# Editing a minibinder against an S24 family peptidase

The target is an S24 family peptidase from Alcaligenes.

Target sequence: MKSSEFLQHLMDKAKDNPNSLARKSNVPQSTIFRFVTGTSKEPRLSTLEKIARVYGVPVETFLNDQARRAYLFRNDEGSDLQEIGHAPPSSLVPVVSIAKLGDNGWYNDAEAGSDGYIAHFSDDPDAYALLVKGDSMFPAIRSGWYVIVEPNHVPMGGEYVAVHLKNDKKMVKEFLFKTPAEIHLQSINGQERLTLQATDIISMHPVTAVVSPRKHKLLP

Starting binder sequence: DNEDAFGLIVRLAKFGYSIEKIIKTIREFFDPGAIEFYRPRLIERLSPYFSEEEIEELERELQ

Computed backbone of the complex, before any changes:
Amino acid sequence: MKSSEFLQHLMDKAKDNPNSLARKSNVPQSTIFRFVTGTSKEPRLSTLEKIARVYGVPVETFLNDQARRAYLFRNDEGSDLQEIGHAPPSSLVPVVSIAKLGDNGWYNDAEAGSDGYIAHFSDDPDAYALLVKGDSMFPAIRSGWYVIVEPNHVPMGGEYVAVHLKNDKKMVKEFLFKTPAEIHLQSINGQERLTLQATDIISMHPVTAVVSPRKHKLLP
Amino acid sequence: DNEDAFGLIVRLAKFGYSIEKIIKTIREFFDPGAIEFYRPRLIERLSPYFSEEEIEELERELQ
């Protein structure tokens, strides 16, 4: 769940709109509108604190997806996540063949003969598994193993990441660091350094687990 | 358990699995009593991902 969706959830529960929240929080209506609609990148911490105070939630629920999920779970609001279009948390993660992985790190389509799911708990409703093909990730990740991607988490330096480019190319790499203009990656086998322009990237999501094929189950 | 299976089924639809595969998966994970219990939630949560004709097929197959 995105922070914008969480604010919309709180506003809906309180029967607020951007105008009424602006009055309650002393935050400009335009700032609230841009945050809720996702047209502003990052509200300042002081802004988030004012909004959090109105609804009696920890400010961390706007900053961290895990804190947000923990808050909703504790307050018996987990069913509301399902109502906003997110898949519920599950111990079963679907295998998806949405990328081409090859020797250069592009995903291969694994849909032929690899339908199914992975027995692996994830609290990310958008979690999915990719089948690793080839040796581009050897020895860290063997061909035939799966990686779990959790799109609702922000990647950190040193993690593996699934990257989706504007030209529809997809890859799994080690994330090193980023600047405003550049994303610095390395092949998982350590042999190739890659620098991408930030403007070429649609998404970059963390790989949070590497899972044995023993955990894979076929669909009927 | 049944809630885990329900979560998987919704995710499968979200990731573009066919209605035929979804129906087979439902029948694999749920006995007839569970199908009856989950039917309204299944139709609601799967409807955004499938055509009206596919949802009608789902409704017939879940009876």
């Amino acid at each position: 769940m995105k922070s914008s969706e969480f604010l919309q959830h709180l506003m809906d529960k309180a029967k607020d709109n951007p105008n009424s929240l602006a009055r309650k929080s002393n935050v400009p209506q335009s700032t609230i509108f841009r945050f809720v609609t996702g047209t502003s990148k990052e509200p300042r911490l002081s802004t988030l604190e004012k909004i959090a105070r109105v609804y009696g939630v920890p400010v961390e629920t706007f900053l961290n997806d895990q804190a947000r999920r923990a808050y909703l779970f504790r307050n018996d609001e987990g069913s509301d996540l399902q109502e906003i279009g997110h898949a519920p948390p599950s111990s079963l993660v679907p295998v998806v063949s949405i990328a081409k992985l090859g020797d250069n790190g592009w995903y291969n389509d694994a849909e032929a003969g690899s339908d199914g799911y992975i027995a692996h708990f994830s609290d990310d409703p958008d979690a999915y598994a990719l089948l690793v093909k080839g040796d581009s990730m050897f020895p860290a990740i063997r061909s035939g193993w799966y990686v779990i991607v959790e799109p609702n988490h922000v990647p950190m330096g040193g993690e593996y990441v699934a990257v989706h480019l504007k030209n529809d190319k997809k890859m799994v790499k080690e994330f090193l660091f980023k600047t405003p203009a550049e994303i610095h990656l390395q092949s998982i086998n350590g042999q190739e350094r890659l620098t991408l322009q930030a403007t070429d990237i649609i998404s970059m999501h963390p790989v949070t687990a590497v899972v044995s094929p023993r955990k894979h189950k076929l669909l009927p | 358990d049944n809630e885990d299976a329900f979560g998987l089924i919704v995710r499968l639809a979200k990731f573009g699995y066919s209605i035929e595969k979804i129906i087979k998966t439902i029948r694999e994970f749920f006995d007839p009593g569970a199908i009856e219990f989950y039917r309204p939630r299944l139709i609601e949560r799967l409807s955004p991902y499938f055509s009206e004709e596919e949802i009608e097929e789902l409704e017939r197959e879940l009876q």

All structures and binding outcomes here come from a structure prediction model, not from measurement.

## Asp4 to Asn, Leu8 to Ile

What happens when the binder's first helix takes Asp4 to Asn and Leu8 to Ile?

Result: The pair comes out behind in the prediction, so the starting design remains the baseline. One edit removes a charge and the other moves a side-chain branch, but neither design is placed reliably on the target, so contacts cannot explain the outcome.

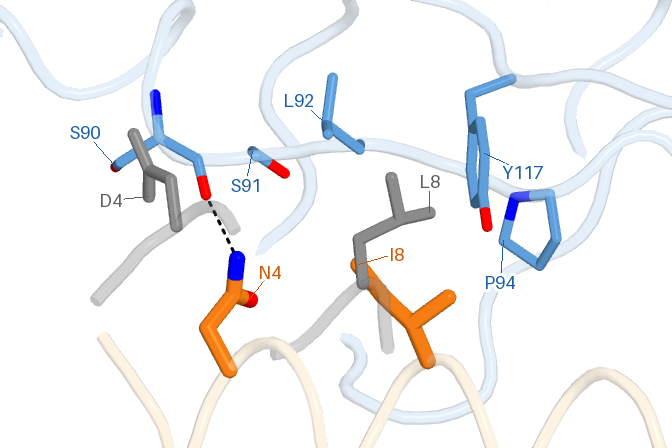
Binder Asp4 to Asn and Leu8 to Ile, old side chains gray and new ones orange, with target Ser90, Leu92, Pro94 and Tyr117 in blue. Only one of the repeated predictions is pictured each time, with dashes for its possible hydrogen bonds; the description keeps to bonds found in a majority of the models.

## Asp4 to Gln

What does binder Asp4 to Gln do alone?

Result: The predicted effect is neutral, and Asp4 stays. With either the acid or the longer amide, the binder's placement is uncertain.

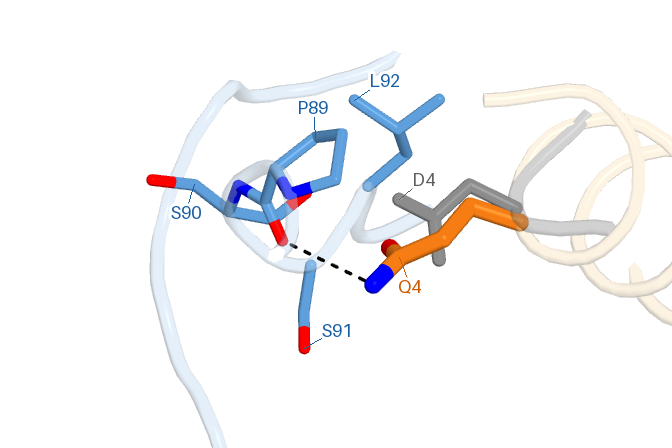
Binder Asp4 to Gln near target Ser90, Ser91 and Leu92, with the old binder overlaid on the new pose.

## Phe15 to His

How does Phe15 to His fare in the binder's first helix?

Result: The modelled interface improves, making this the baseline. The binder now has a defined pose, with His15 resting against target Tyr128 and hydrogen bonding to the backbone of target Asp126 and Ala127. Histidine probably suits this spot because its flat ring carries polar nitrogens that phenylalanine lacks.

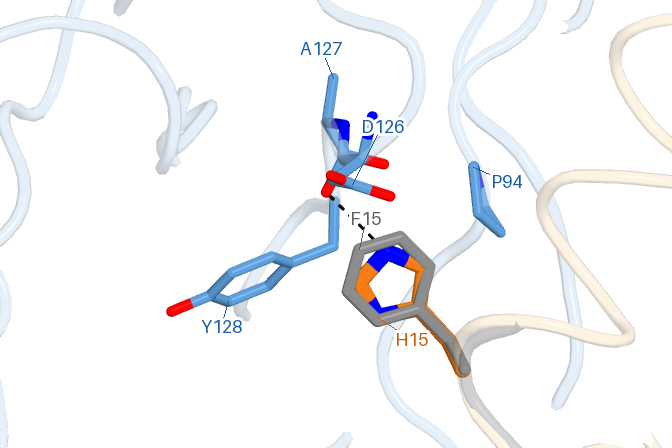
Binder Phe15 to His near target Asp126, Ala127 and Tyr128, with the old binder overlaid on the new pose.

## Tyr17 to Trp, Glu52 to Lys

What follows from binder Tyr17 to Trp with Glu52 to Lys?

Result: The calculation strongly disfavors the pair, which is dropped. From its loop, Tyr17 hydrogen bonds to the target's Val95 backbone and touches its Ser97, Asp115 and Leu219; binder Glu52 has no lasting contact. The variant cannot be placed reliably. Tryptophan may be too bulky, though the charge reversal could also matter.

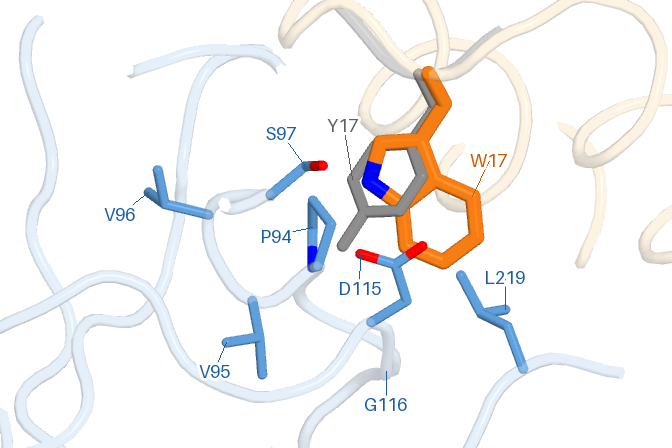
Binder Tyr17 to Trp, overlaid on the earlier pose, with target Val95, Ser97, Asp115 and Leu219.

## Lys24 to Glu

What about Lys24 to Glu in the binder's second helix?

Result: The edit is predicted to be harmful and is not kept. Lys24 lies against target Pro220, whereas glutamate leaves the pose uncertain. Pro220 ends the target chain shown, so its terminal carboxylate may repel an acid.

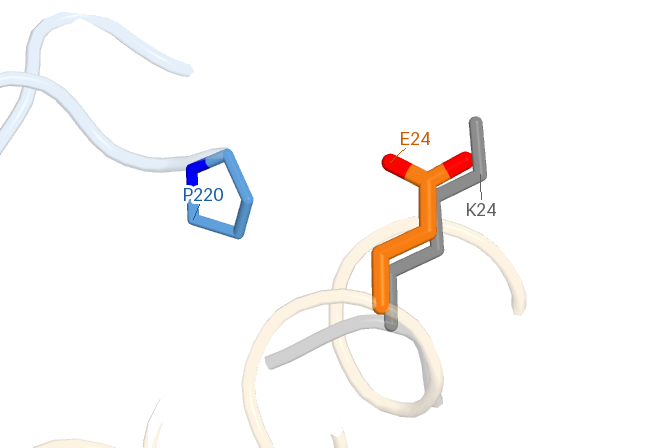
Binder Lys24 to Glu beside target Pro220.

## Arg11 to Ile, Phe50 to Ser

How does the binder respond to Arg11 to Ile and Phe50 to Ser?

Result: The modelled interface deteriorates sharply, and the baseline stands. Arg11 leans on target Pro94 and hydrogen bonds to the target backbone at Ser90, Leu92, Ser122 and Asp124. Isoleucine's side chain cannot form such bonds, a likely reason the variant lacks a clear pose. Binder Phe50 makes no consistent target contact, but replacing it could affect the fold.

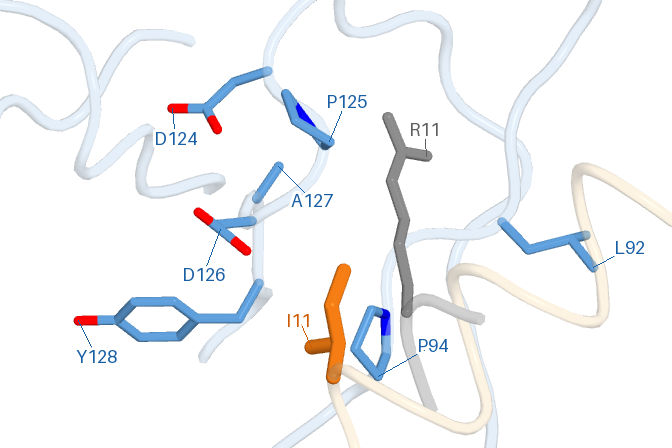
Binder Arg11 to Ile with target Leu92, Pro94 and Asp124.

## Lys14 to Arg, Tyr17 to Phe

What comes of binder Lys14 to Arg with Tyr17 to Phe?

Result: The pair comes out ahead in the prediction and joins the baseline. Arg14 keeps the salt bridge to target Asp126, despite nearing the target's positive Arg69. Phe17 gives up tyrosine's contacts and settles against target Val96. Binder His15 also reaches that valine, while losing its bond to target Ala127. Nonpolar contact around Val96 may explain the gain, but neither edit is tested alone.

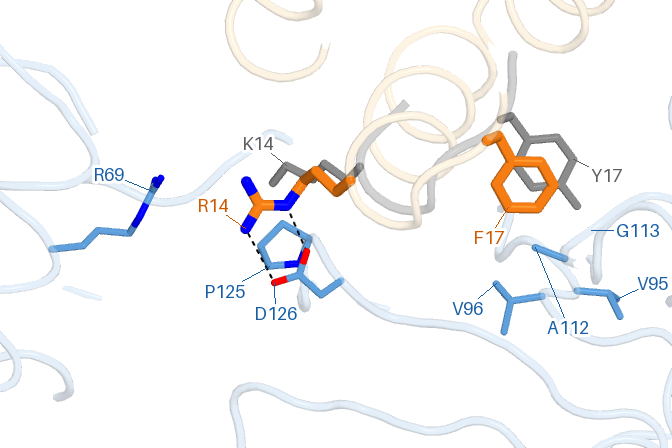
Binder Lys14 to Arg and Tyr17 to Phe with target Arg69, Val96 and Asp126.

## Asp4 to Ser, Phe29 to Tyr

How do binder Asp4 to Ser and Phe29 to Tyr compare with the baseline?

Result: The predicted effect is negative, and both are discarded. Ser4 retains contact with target Ser90 and Leu92 but loses aspartate's hold on Ser91. Tyr29 adds a hydrogen bond to target Tyr117 but loses phenylalanine's contact with Leu92. The pose shifts, suggesting that new polar bonds do not make up for the disturbed fit.

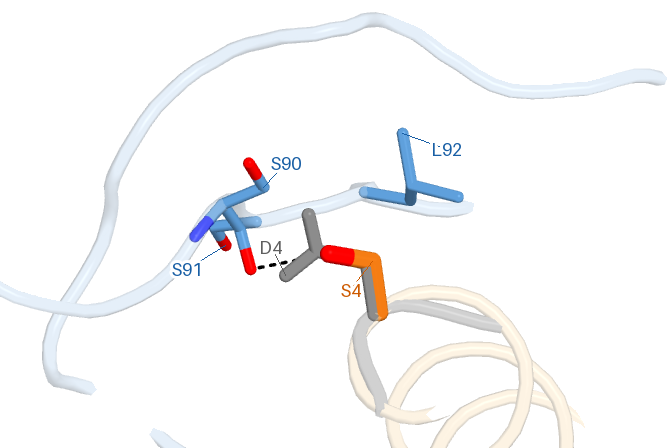
Binder Asp4 to Ser near target Ser90, Ser91 and Leu92, with the old binder overlaid on the new pose.

## Leu12 to Met

What does Leu12 to Met do in the binder's first helix?

Result: It is predicted to be harmless, though it is not adopted. Both side chains touch target Pro94 and Leu219, so similar nonpolar residues appear interchangeable here.

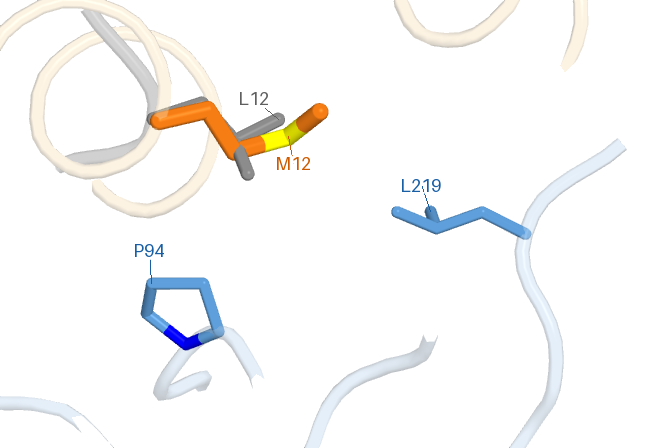
Binder Leu12 to Met with target Pro94 and Leu219.

## Phe17 to Leu, Arg41 to Val

Where do binder Phe17 to Leu and Arg41 to Val lead?

Result: The calculation disfavors them, leaving the baseline unchanged. Phe17 rests on target Val96, while binder Arg41 has no regular target partner. The variant's pose is uncertain, perhaps because leucine fits less well than a flat ring, or because valine unsettles the third helix.

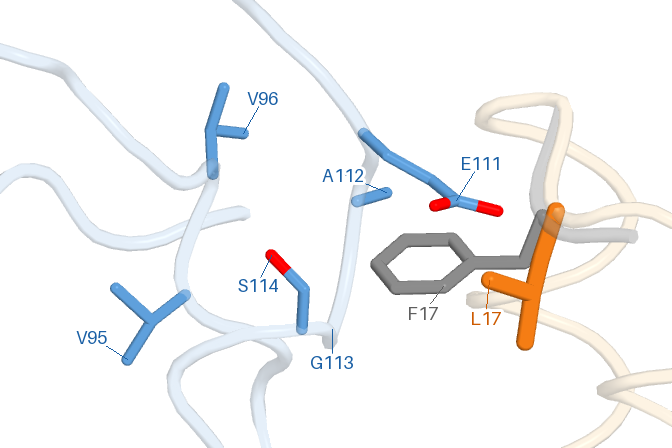
Binder Phe17 to Leu with target Val95, Val96 and Ala112.

## Lys24 to Ala, Glu28 to Tyr

What happens with Lys24 to Ala and Glu28 to Tyr in the binder's second helix?

Result: The modelled interface improves greatly, and both edits carry forward. Ala24, like the lysine it replaces, only grazes target Pro220. Tyr28 keeps glutamate's contact with that proline and extends to target Leu219, which binder Phe29 now reaches too. An aromatic ring plausibly covers this nonpolar patch better than an acid, although the edits' contributions cannot be separated.

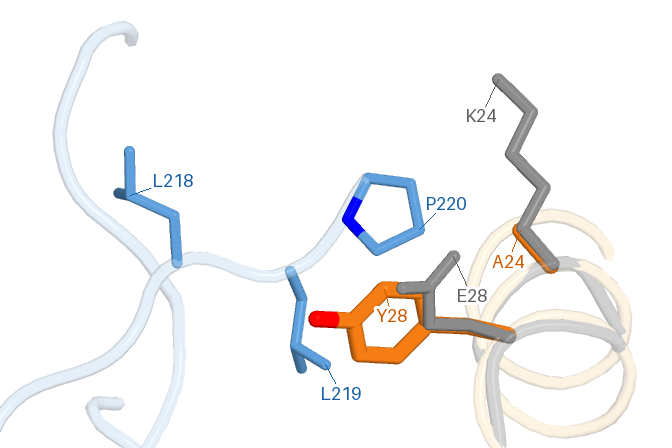
Binder Lys24 to Ala and Glu28 to Tyr near target Leu219 and Pro220, with the old binder overlaid on the new pose.

## Pro40 to Glu, Arg45 to Glu

How does the binder's third helix take Pro40 to Glu and Arg45 to Glu?

Result: The variant comes out level in the prediction, and the baseline stays. Neither position engages the target consistently, before or after.

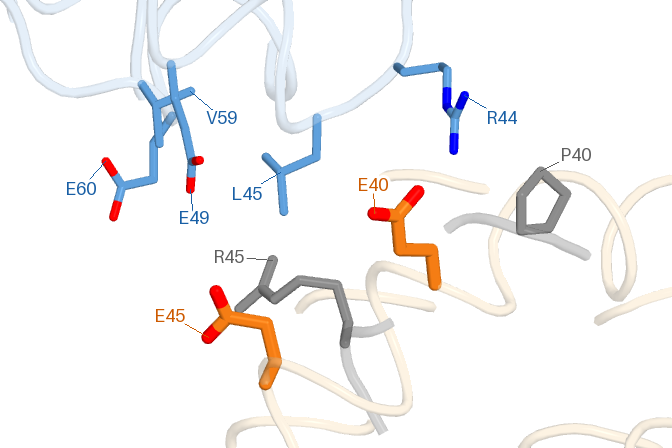
Binder Pro40 to Glu and Arg45 to Glu with target Arg44, Glu49 and Glu60.

## Arg14 to Gln

What is the effect of binder Arg14 to Gln?

Result: The predicted effect is strongly negative, so Arg14 stays. Neutral glutamine cannot reproduce the salt bridge to target Asp126, and no dependable pose remains. Since lysine also forms that bridge, positive charge seems to be what matters.

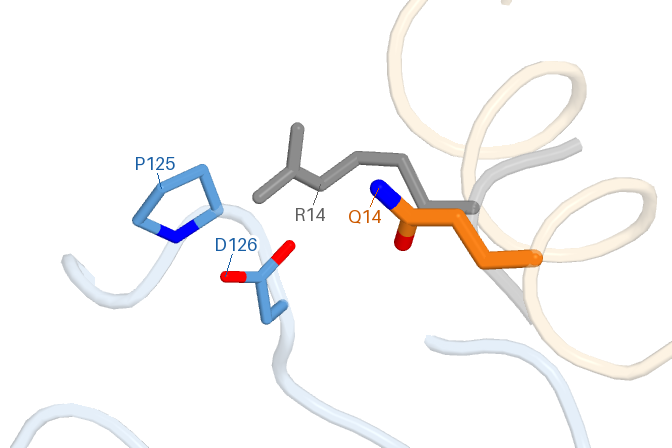
Binder Arg14 to Gln with target Pro125 and Asp126.

## Phe37 to Tyr, Arg45 to Glu

What about binder Phe37 to Tyr together with Arg45 to Glu?

Result: The modelled interface holds about steady, and neither edit is kept. Old and new side chains alike lack lasting target contacts, which probably explains the tolerance.

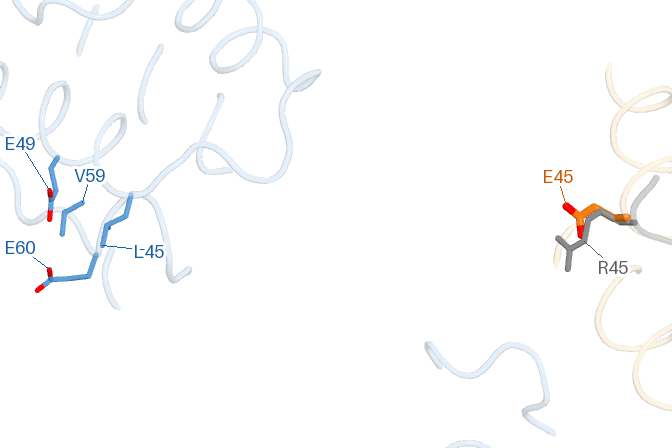
Binder Arg45 to Glu with target Leu45, Glu49 and Glu60.

## Ala24 to Tyr, Phe29 to Ile

How do binder Ala24 to Tyr and Phe29 to Ile fare?

Result: They come out far behind in the prediction and are dropped. Tyr24 engages target Pro220 more fully than alanine, adding a hydrogen bond to its backbone. However, Ile29 merely brushes target Tyr117, where phenylalanine spans Leu92, Tyr117 and Leu219. The pose moves, and binder Lys21 loses target Leu219 and Pro220. The missing ring, the added bulk or both may be responsible.

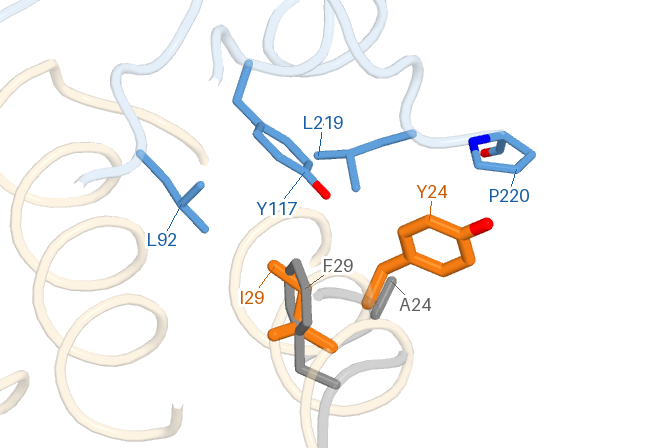
Binder Ala24 to Tyr and Phe29 to Ile with target Leu92, Tyr117, Leu219 and Pro220.

## Leu8 to Ser, Phe29 to Leu

What follows from binder Leu8 to Ser with Phe29 to Leu?

Result: The pair is predicted to be very harmful and is set aside. Leu8 nestles against target Leu92, Pro94 and Tyr117, a patch it partly shares with binder Phe29. The variant has no reliable placement, possibly because polar serine and a smaller leucine leave this surface poorly covered.

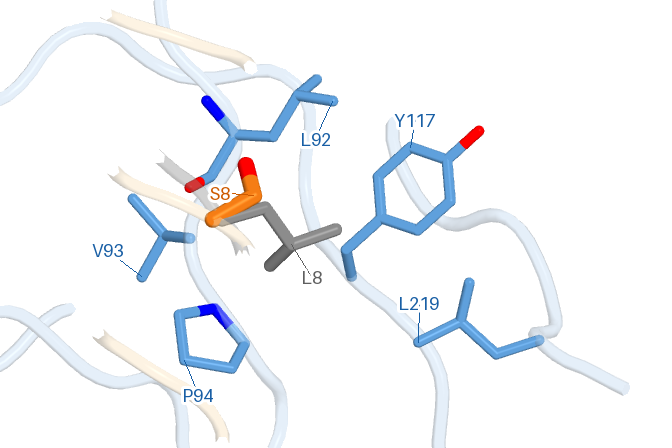
Binder Leu8 to Ser, overlaid on the earlier pose, with target Leu92, Pro94 and Tyr117.

## What does this target want from a binder?

The best design comes out far ahead of the start in the prediction. It carries Lys14 to Arg, Phe15 to His, Tyr17 to Phe, Lys24 to Ala and Glu28 to Tyr.

Final binder sequence: DNEDAFGLIVRLARHGFSIEKIIATIRYFFDPGAIEFYRPRLIERLSPYFSEEEIEELERELQ

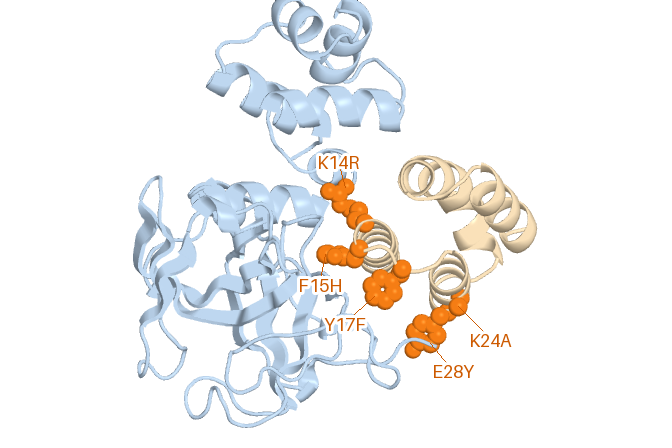
The final complex, target pale blue and binder pale orange, with side chains changed from the start as orange spheres.

On the binder's first helix, the predictions favor a positive charge at 14 for target Asp126 and histidine at 15 for the neighboring backbone, each supported by a single edit. They also appear to favor arginine at 11, which bonds to the target backbone. Binder Asp4 adds a hydrogen bond to target Ser90, and binder Lys21 a salt bridge to target Asp115.

The favored nonpolar contacts, inferred mostly from paired edits, put binder Leu8 and Phe29 over target Leu92 and Tyr117, leucine or methionine at binder position 12 on target Pro94, and binder Phe17 on target Val96. Binder Tyr28, accompanied by a small Ala24, covers target Leu219 and Pro220.

The calculation disfavors a binder with glutamine at 14 or an acid at 24, as well as the tested combinations that replace Leu8, Arg11 or Phe29, or put tryptophan or leucine at 17.